Reading a nanobody interface on YgiN

The target is the quinol monooxygenase YgiN from Weissella soli: MSSIMYLIETTVKEENKAAALELIDRLVESTKKEAGAVDYHWSINGDKINIIEHYADNVATKLHLDGFAVNFGEDFSNLFDVHSCTVYGDPNAEVKEILDGFGAVYMTTVNGFVNSK

The starting binder is a nanobody: QVQLVESGGGLVQAGGSLRLSCAASESLSSDRWTGWFRQAPGPEREFVATISKSGRITYYRNSVKGRFTISRDNAKNTVYLQMNNMKPEDTAVYYCAAGRRLLFPSEKDFDYWGQGTQVTVSS

A model of the two together, with the target as the first chain:
């Protein structure tokens, strides 16, 4: 099974920053409980907030994307401006259909490794 | 310009079933999702269900999950909402909507809207 990783780059307006940080906390706690969520990192530099995500396979990726869309999606879209989504891996058609909604660009693996632990 | 026409609304007793249909005036492009929203008196339209262009991916509001099923027949340019075990809180005007491929089933993500069909669930 192939890991699926992606980087999402966003900006957050200053008036939304406190609410955005609170939403990030809720997202981290929810994602931490998901089977197959390997890494889930939110990072900030000024008004930029980037998310590095790593899921074990297509099932884990879809589980996260489904839960995100229903439980957090409206709040996220109100607080964050998404500028790019770069996907590392080869998601199946079902996962690609969802990620294309972020304007995803898919990068073909040239070389690399993922440790199981 | 795509036009969406809802049908199948009406009065139903609690526990009953209705099936809503949403017919599109022309075939939607392959990057379109179709969904159902509803509006009760007072608050904003709320998401009910959405289905991907392929029909493979569906999302449901938690309160209707297991009771409602969204499906599509692309040969007829029609999307259906089967509503079972209906409750008085399902009473609303139901709107069909279509939009671009979307990550988050939010009202603002849909470009085309129908005129709505009233669904009333009596106790």
């Amino acid at each position: 099974m192939s890991s699926i990783m992606y980087l999402i780059e966003t900006t957050v307006k200053e008036e939304n920053k406190a609410a955005a940080l609170e939403l990030i906390d809720r997202l981290v706690e929810s994602t931490k409980k998901e089977a197959g969520a390997v890494d889930y990192h939110w990072s900030i530099n000024g008004d930029k907030i980037n998310i590095i995500e790593h899921y074990a396979d297509n099932v884990a990726t879809k589980l996260h994307l489904d839960g995100f869309a229903v439980n957090f999606g409206e709040d996220f879209s109100n607080l964050f401006d998404v500028h790019s989504c770069t996907v590392y891996g080869d998601p199946n058609a079902e996962v690609k259909e969802i990620l294309d909604g972020f304007g995803a660009v898919y990068m073909t693996t040239v070389n690399g490794f993922v440790n199981s632990k | 310009q795509v036009q969406l026409v809802e049908s199948g609304g009406g009065l139903v007793q609690a526990g009953g079933s209705l099936r809503l249909s949403c017919a599109a005036s022309e075939s939607l492009s392959s990057d379109r999702w179709t969904g159902w929203f509803r509006q009760a008196p007072g608050p904003e339209r709320e998401f009910v269900a959405t289905i991907s262009k392929s029909g493979r991916i569906t999302y449901y509001r938690n309160s209707v999950k297991g009771r409602f099923t969204i499906s599509r027949d692309n040969a007829k340019n029609t999307v259906y909402l089967q509503m079972n075990n209906m409750k008085p809180e399902d009473t609303a005007v139901y709107y069909c909507a279509a939009g671009r491929r979307l990550l988050f089933p939010s009202e603002k993500d849909f470009d085309y809207w129908g005129q709505g069909t009233q669904v009333t669930v009596s106790s």

Numbering runs sequentially along each chain and follows no antibody scheme. The site is mostly helical, stretching from the target's K62 to N78 and from A93 to F102, and it mixes acidic and hydrophobic side chains. At the start, the binder's CDR2 hydrogen-bonds to the target's E97 through S52 and S54, and to D66 through Y59. In CDR3, L103 rests on the target's I98 and F102, and F104 on G73.

Every structure and binding outcome here is a computer prediction, with nothing measured. Each variant is built on the baseline, the best design so far, and compared with it. Mutations are always in the binder, and the residues they touch belong to the target.

We begin with I57T in CDR2, where the isoleucine lies against the target's E94, E97 and I98. Carrying I57T, the binder is predicted to bind about as well as the baseline, which stays unchanged. Threonine keeps only I98, while the binder's W33 picks up E97, perhaps making up the difference.

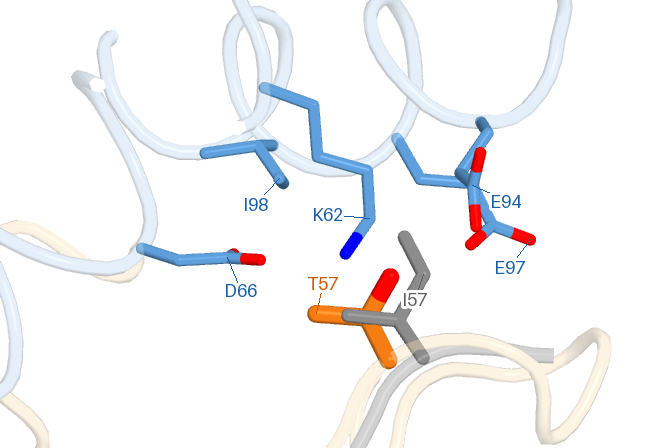
I57T near the target's K62, D66, E94, E97 and I98, with the old side chain gray, the new one orange and target residues blue. The close-ups each come from a single predicted structure, whose polar contacts are dashed; the text follows the consensus of the predictions, so the two can differ.

P105L replaces a CDR3 proline that only grazes the target's A69. The substitution greatly enhances predicted affinity and enters the baseline. Leucine packs against A69 and V70, and hydrogen bonds appear from the binder's K53 backbone to E97, from K108 to N78, and between the backbones of F104 and the target's E74. Leucine probably covers this hydrophobic patch better, and removing proline's constraint may let the loop settle.

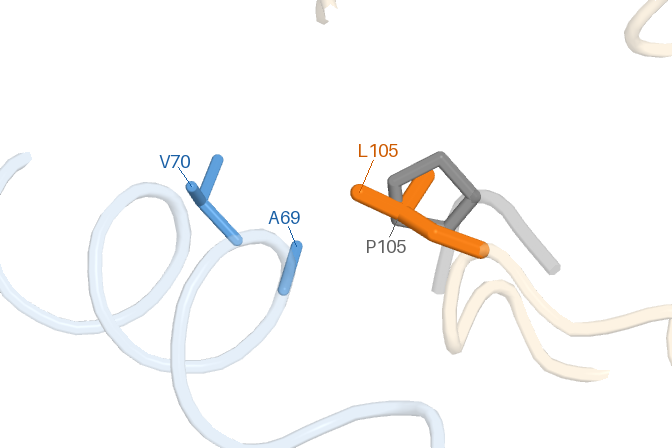
P105L with the target's A69 and V70.

L105Y exchanges that leucine, resting on A69 and V70, for tyrosine. With L105Y in place, the modelled binder appears to fall far short of the baseline, and leucine stays. The tyrosine merely brushes S77. The binder's R56 gains a salt bridge to E97, but the K53 and F104 backbone bonds disappear, along with F104's contact with G73. The ring seems to fit poorly in the loop as it stands.

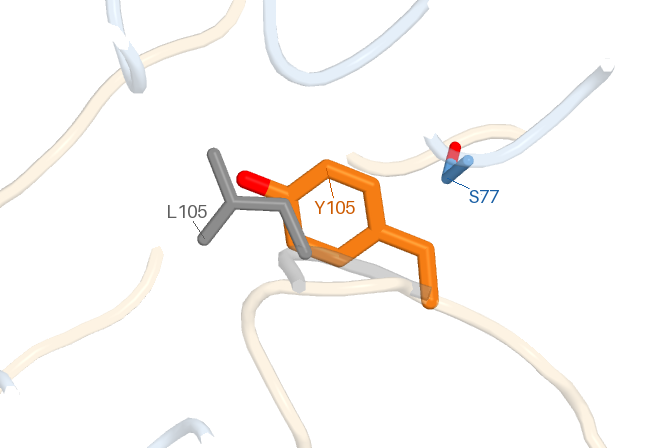
L105Y with the target's S77, the old binder overlaid on the new pose.

Next come T34M, R56M and R101D together. T34 has no consistent target contact, R56 skims A93, E94 and E97, and the binder's R101 grazes the target's G101. Predicted affinity increases, and all three join the baseline. M56 now lies against A93 and E94, whereas M34 and D101 touch no more than their predecessors did. Methionine may suit the methyl group of A93, though no mutation can be credited separately.

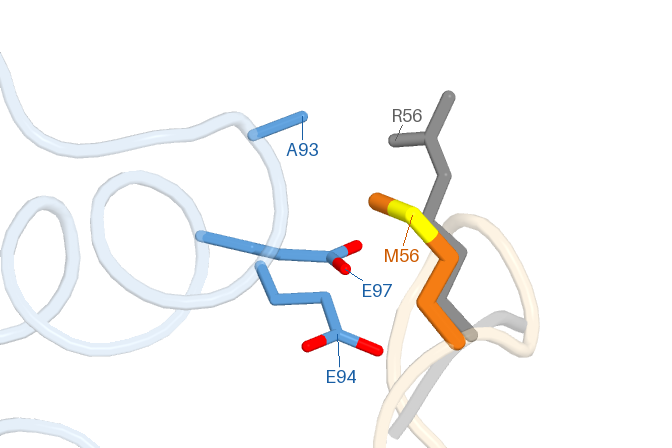
R56M with the target's A93, E94 and E97.

Another variant combines I57L, F104H and S106R. I57 touches E94 and I98, and S106 touches E74. F104 sits among the target's F68, G73, F76, S77 and F102, its backbone bonded to E74. This variant is expected to bind far more weakly than the baseline and is dropped. It has no reliable pose from which to read contacts. Putting a polar histidine among aromatic rings is one plausible cost, but the other mutations could also matter.

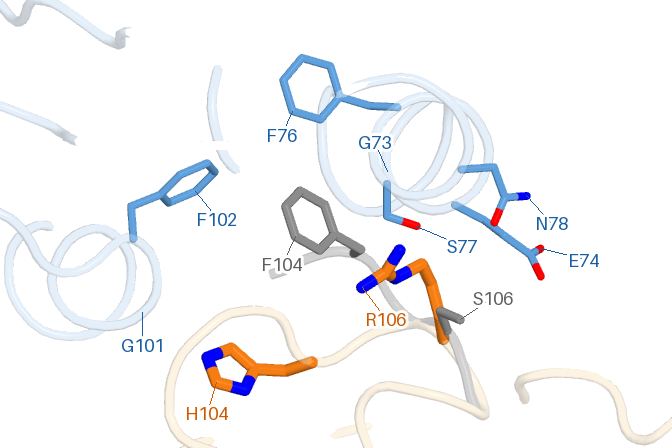
F104H and S106R overlaid on the earlier pose, with the target's G73, E74, F76, S77, N78, G101 and F102.

S52Y, M56K and K108L alter a serine hydrogen-bonded to E97, the methionine on A93 and E94, and a lysine bonded to N78. According to the prediction, this variant binds worse than the baseline, so it is set aside. The binder docks differently, with Y52 on V70 and neither K56 nor L108 making lasting contact. Giving up those hydrogen bonds and the methionine's packing may remove the advantage of the earlier pose.

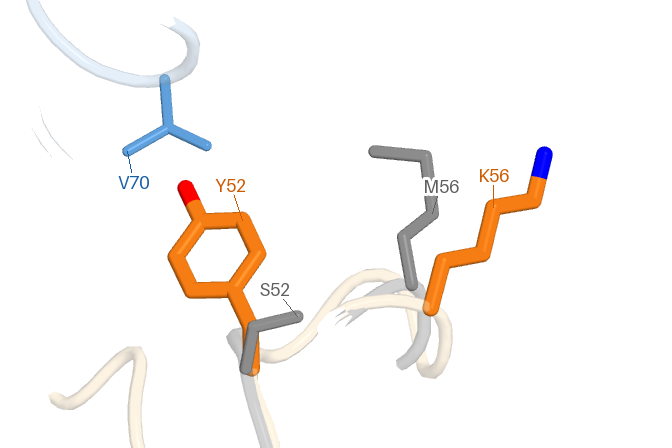
S52Y and M56K with the target's V70, the old binder overlaid on the new pose.

Now consider S52R, Y59W and L103Y. S52 bonds to E97, Y59 bonds to D66 and covers A69 and V70, and L103 meets the target's I98, G101 and F102. Carrying these mutations, the binder is predicted to bind far worse, and the baseline stands. No dependable pose emerges. Each replacement is larger, so crowding is a reasonable guess, and two also remove a hydroxyl used for hydrogen bonding.

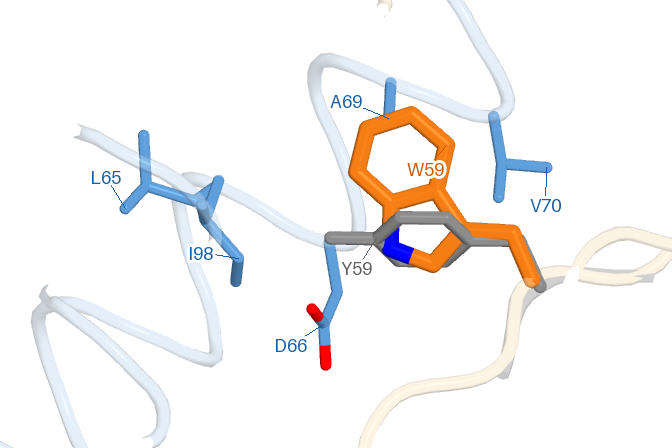
Y59W overlaid on the earlier pose, with the target's L65, D66, A69, V70 and I98.

G99A, L102G and L105Y all fall in CDR3. The binder's G99 and L102 make no regular target contact, while L105 rests on A69 and V70. Together the substitutions enhance predicted affinity, and they form the new baseline. Y105 now nestles against the target's F68, A69, G73 and F102. A99 stays off the target, and the binder's G102 just reaches the target's G101. The binder's W33 and F104 gain I98 and L103 gains S77, while Y59 lets go of V70, L103 of its packing on G101, and F104 of F68.

The same tyrosine fared badly earlier, so context matters. A flexible glycine at 102 might let the ring reach the aromatic patch, but A99 and the earlier M34, M56 and D101 also distinguish the two cases.

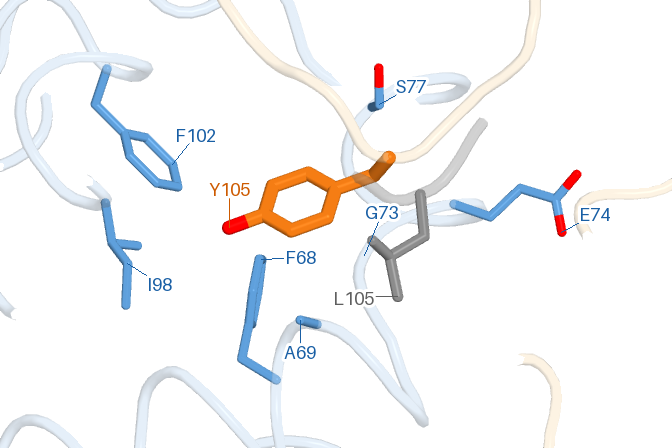
L105Y with the target's F68, A69, G73, E74, S77, I98 and F102.

Y59T shortens the tyrosine that bonds to D66 and packs on D66 and A69. With Y59T in place, the binder appears in the prediction to underperform the baseline badly, and tyrosine is retained. The model cannot place this variant with confidence. Threonine has a hydroxyl too, but probably lacks both the reach to D66 and the surface to cover A69.

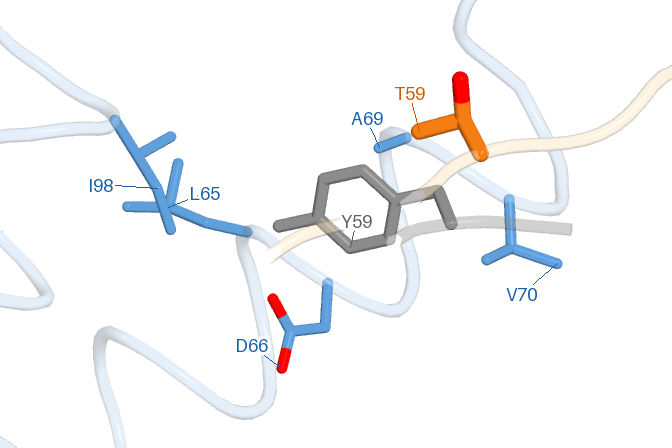
Y59T with the target's L65, D66, A69, V70 and I98.

S52Y returns, now with I57V and G102Y. S52 bonds to E97, I57 touches K62, E94 and I98, and the binder's G102 grazes the target's G101. Computed affinity drops sharply, so none is kept. The pose is too uncertain to interpret. Tyrosines in place of two very small residues may crowd the interface or distort the loops.

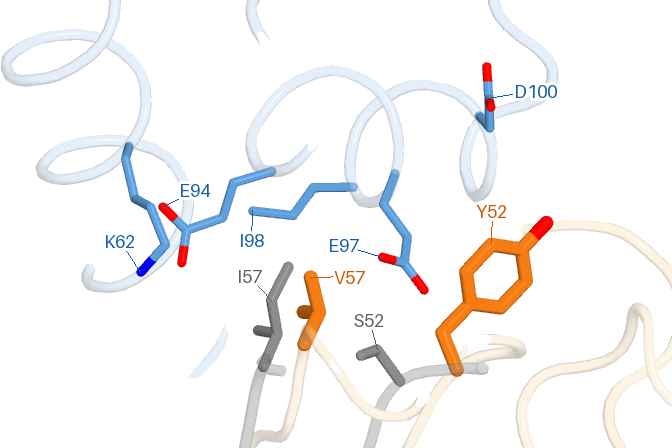
I57V and S52Y with the target's K62, E94, E97, I98 and D100.

Y105P restores the original proline where tyrosine contacts the target's F68, A69, G73 and F102. This variant is expected to show weaker binding than the baseline, which keeps its tyrosine. Proline holds only A69. The binder's F104 shifts from I98 to F68 and G73, Y59 regains V70, and L103 loses S77 and F102. The neighbors apparently cannot replace what the large ring covered.

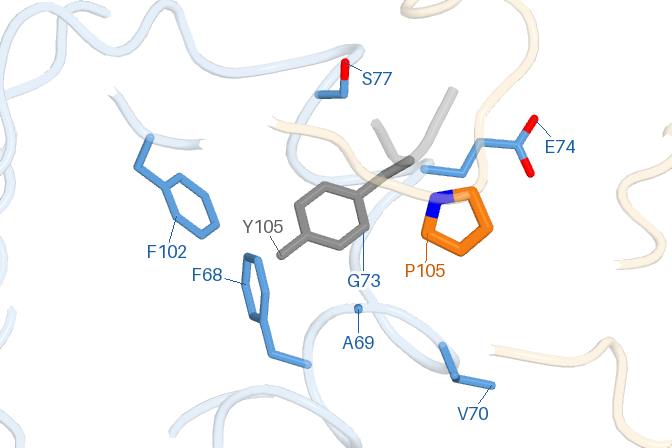
Y105P with the target's F68, A69, V70, G73, E74, S77 and F102.

D109E lengthens a CDR3 aspartate that hydrogen-bonds to the target's S77. According to the prediction, the variant binds worse than the baseline, and aspartate stays. Glutamate keeps the bond, but the packing rearranges. The binder's W33 and F104 leave I98, L103 moves from S77 to I98, F104 gains F102, and Y105 gains V70. The extra methylene may nudge the loop, though these exchanges do not clearly explain the loss.

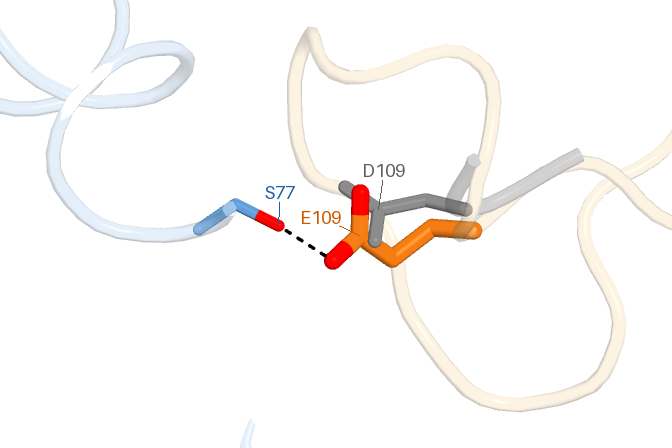
D109E with the target's S77.

G102D, L103G and Y105W come as a set. The binder's G102 grazes the target's G101, L103 lies on S77 and F102 with a backbone bond to G101, and Y105 occupies the patch around F68. Carrying all three, the binder is predicted to bind far worse, leaving the baseline as it is. W105 packs broadly on the target's F68, G73, F76, S77 and F102 and bonds to the G73 backbone, and the binder's S106 gains a bond to S77. However, its G103 loses the leucine's packing and backbone bond, W33 leaves I98, and D102 sits near the target's like-charged D100. These costs may outweigh whatever tryptophan offers.

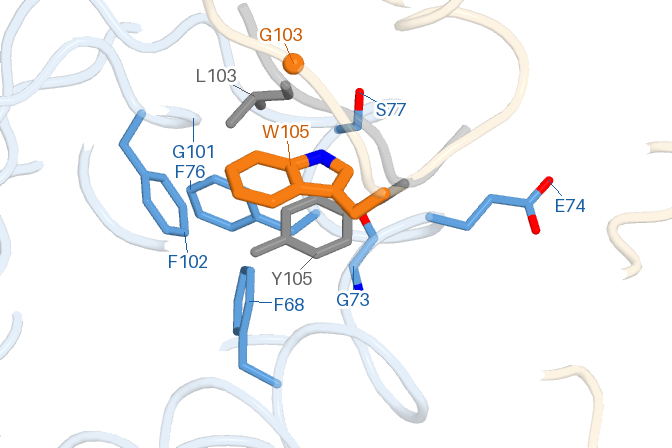
Y105W and L103G with the target's F68, G73, E74, F76, S77, G101 and F102.

S52K alone swaps the serine bonded to E97 for a lysine. The substitution greatly reduces predicted affinity and is discarded. No trustworthy pose results. Lysine complements glutamate in charge, but the position probably needs a short hydrogen-bond donor, which fits the poor showing of variants with tyrosine or arginine here.

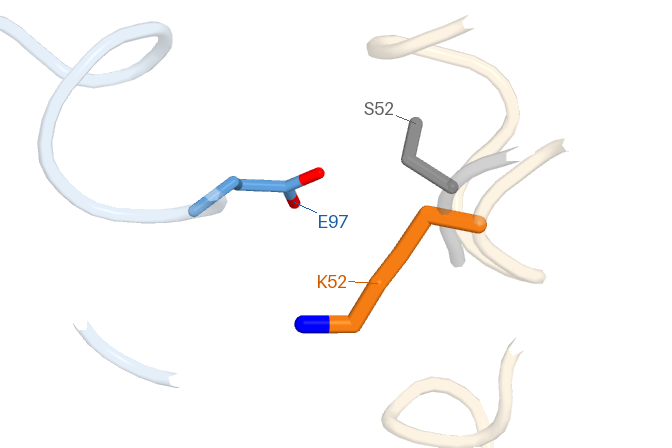
S52K with the target's E97.

S52K is then combined with Y59R and Y105F, changing the residues that bond to E97, bond to D66 and cover the F68 patch. With these in place, the modelled binder appears to trail the baseline by a wide margin and is not kept. Again the pose is unresolved. S52K does this much by itself, so we learn little about R59 or F105.

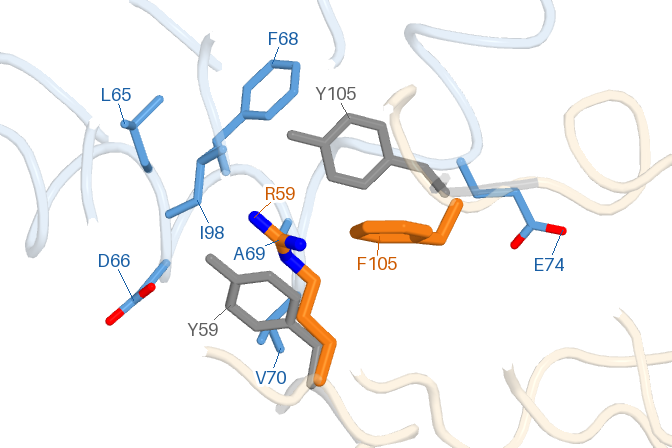
Y59R and Y105F overlaid on the earlier pose, with the target's L65, D66, F68, A69, V70, E74 and I98.

F110Y adds a hydroxyl to a CDR3 phenylalanine with no persistent target contact. Predicted affinity rises relative to the baseline, and the mutation is adopted. Y110 stays off the target too, so its contacts do not explain the gain. It may help support the loop's shape.

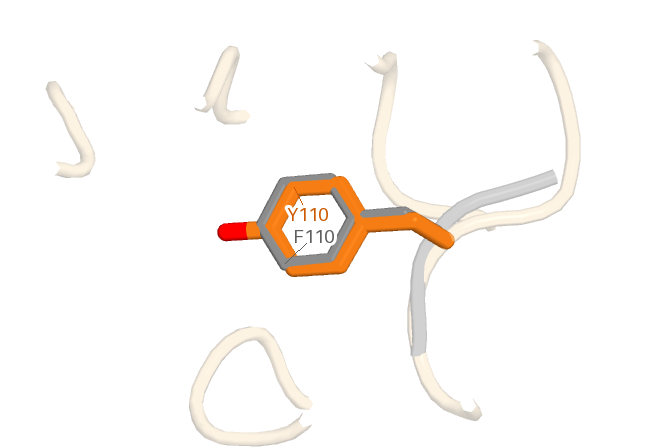
F110Y, with no target residue close enough to draw.

The best design overall carries T34M, R56M, G99A, R101D, L102G, P105Y and F110Y. It has a confidently modelled interface and is predicted to bind far better than the starting nanobody.

Its sequence is: QVQLVESGGGLVQAGGSLRLSCAASESLSSDRWMGWFRQAPGPEREFVATISKSGMITYYRNSVKGRFTISRDNAKNTVYLQMNNMKPEDTAVYYCAAARDGLFYSEKDYDYWGQGTQVTVSS

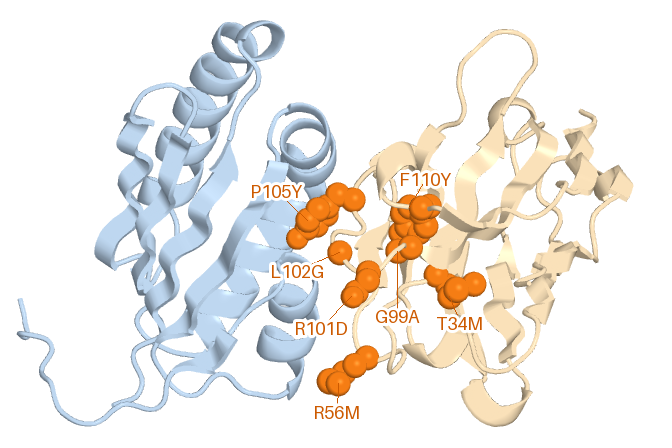
The final complex, with the target pale blue, the binder pale orange and side chains that differ from the start as orange spheres.

For this target, the predictions favor a CDR2 that meets the acidic residues with neutral hydrogen-bond donors: small serines at 52 and 54 for E97, and a tyrosine at 59 long enough to reach D66. The binder's W33, M56 and I57 pack along the target's A93, E94 and I98, and position 57 tolerates threonine.

In CDR3, the predictions favor hydrophobic coverage. The binder's L103 lies on the target's F76, S77 and F102, and F104 on I98. Position 105 prefers leucine or tyrosine to proline, with tyrosine covering F68, A69, G73 and F102 only in a suitable context, here one including A99 and G102. The binder's S106, K108 and D109 bond to the target's S77 and N78, with aspartate preferred over glutamate at 109, and tyrosine is preferred at 110 despite making no steady contact.

The predictions argue against enlarging position 52, even to supply an opposite charge, and against shortening 59. Replacing L103 or F104 also looks risky, although those mutations were tried only in combination with others.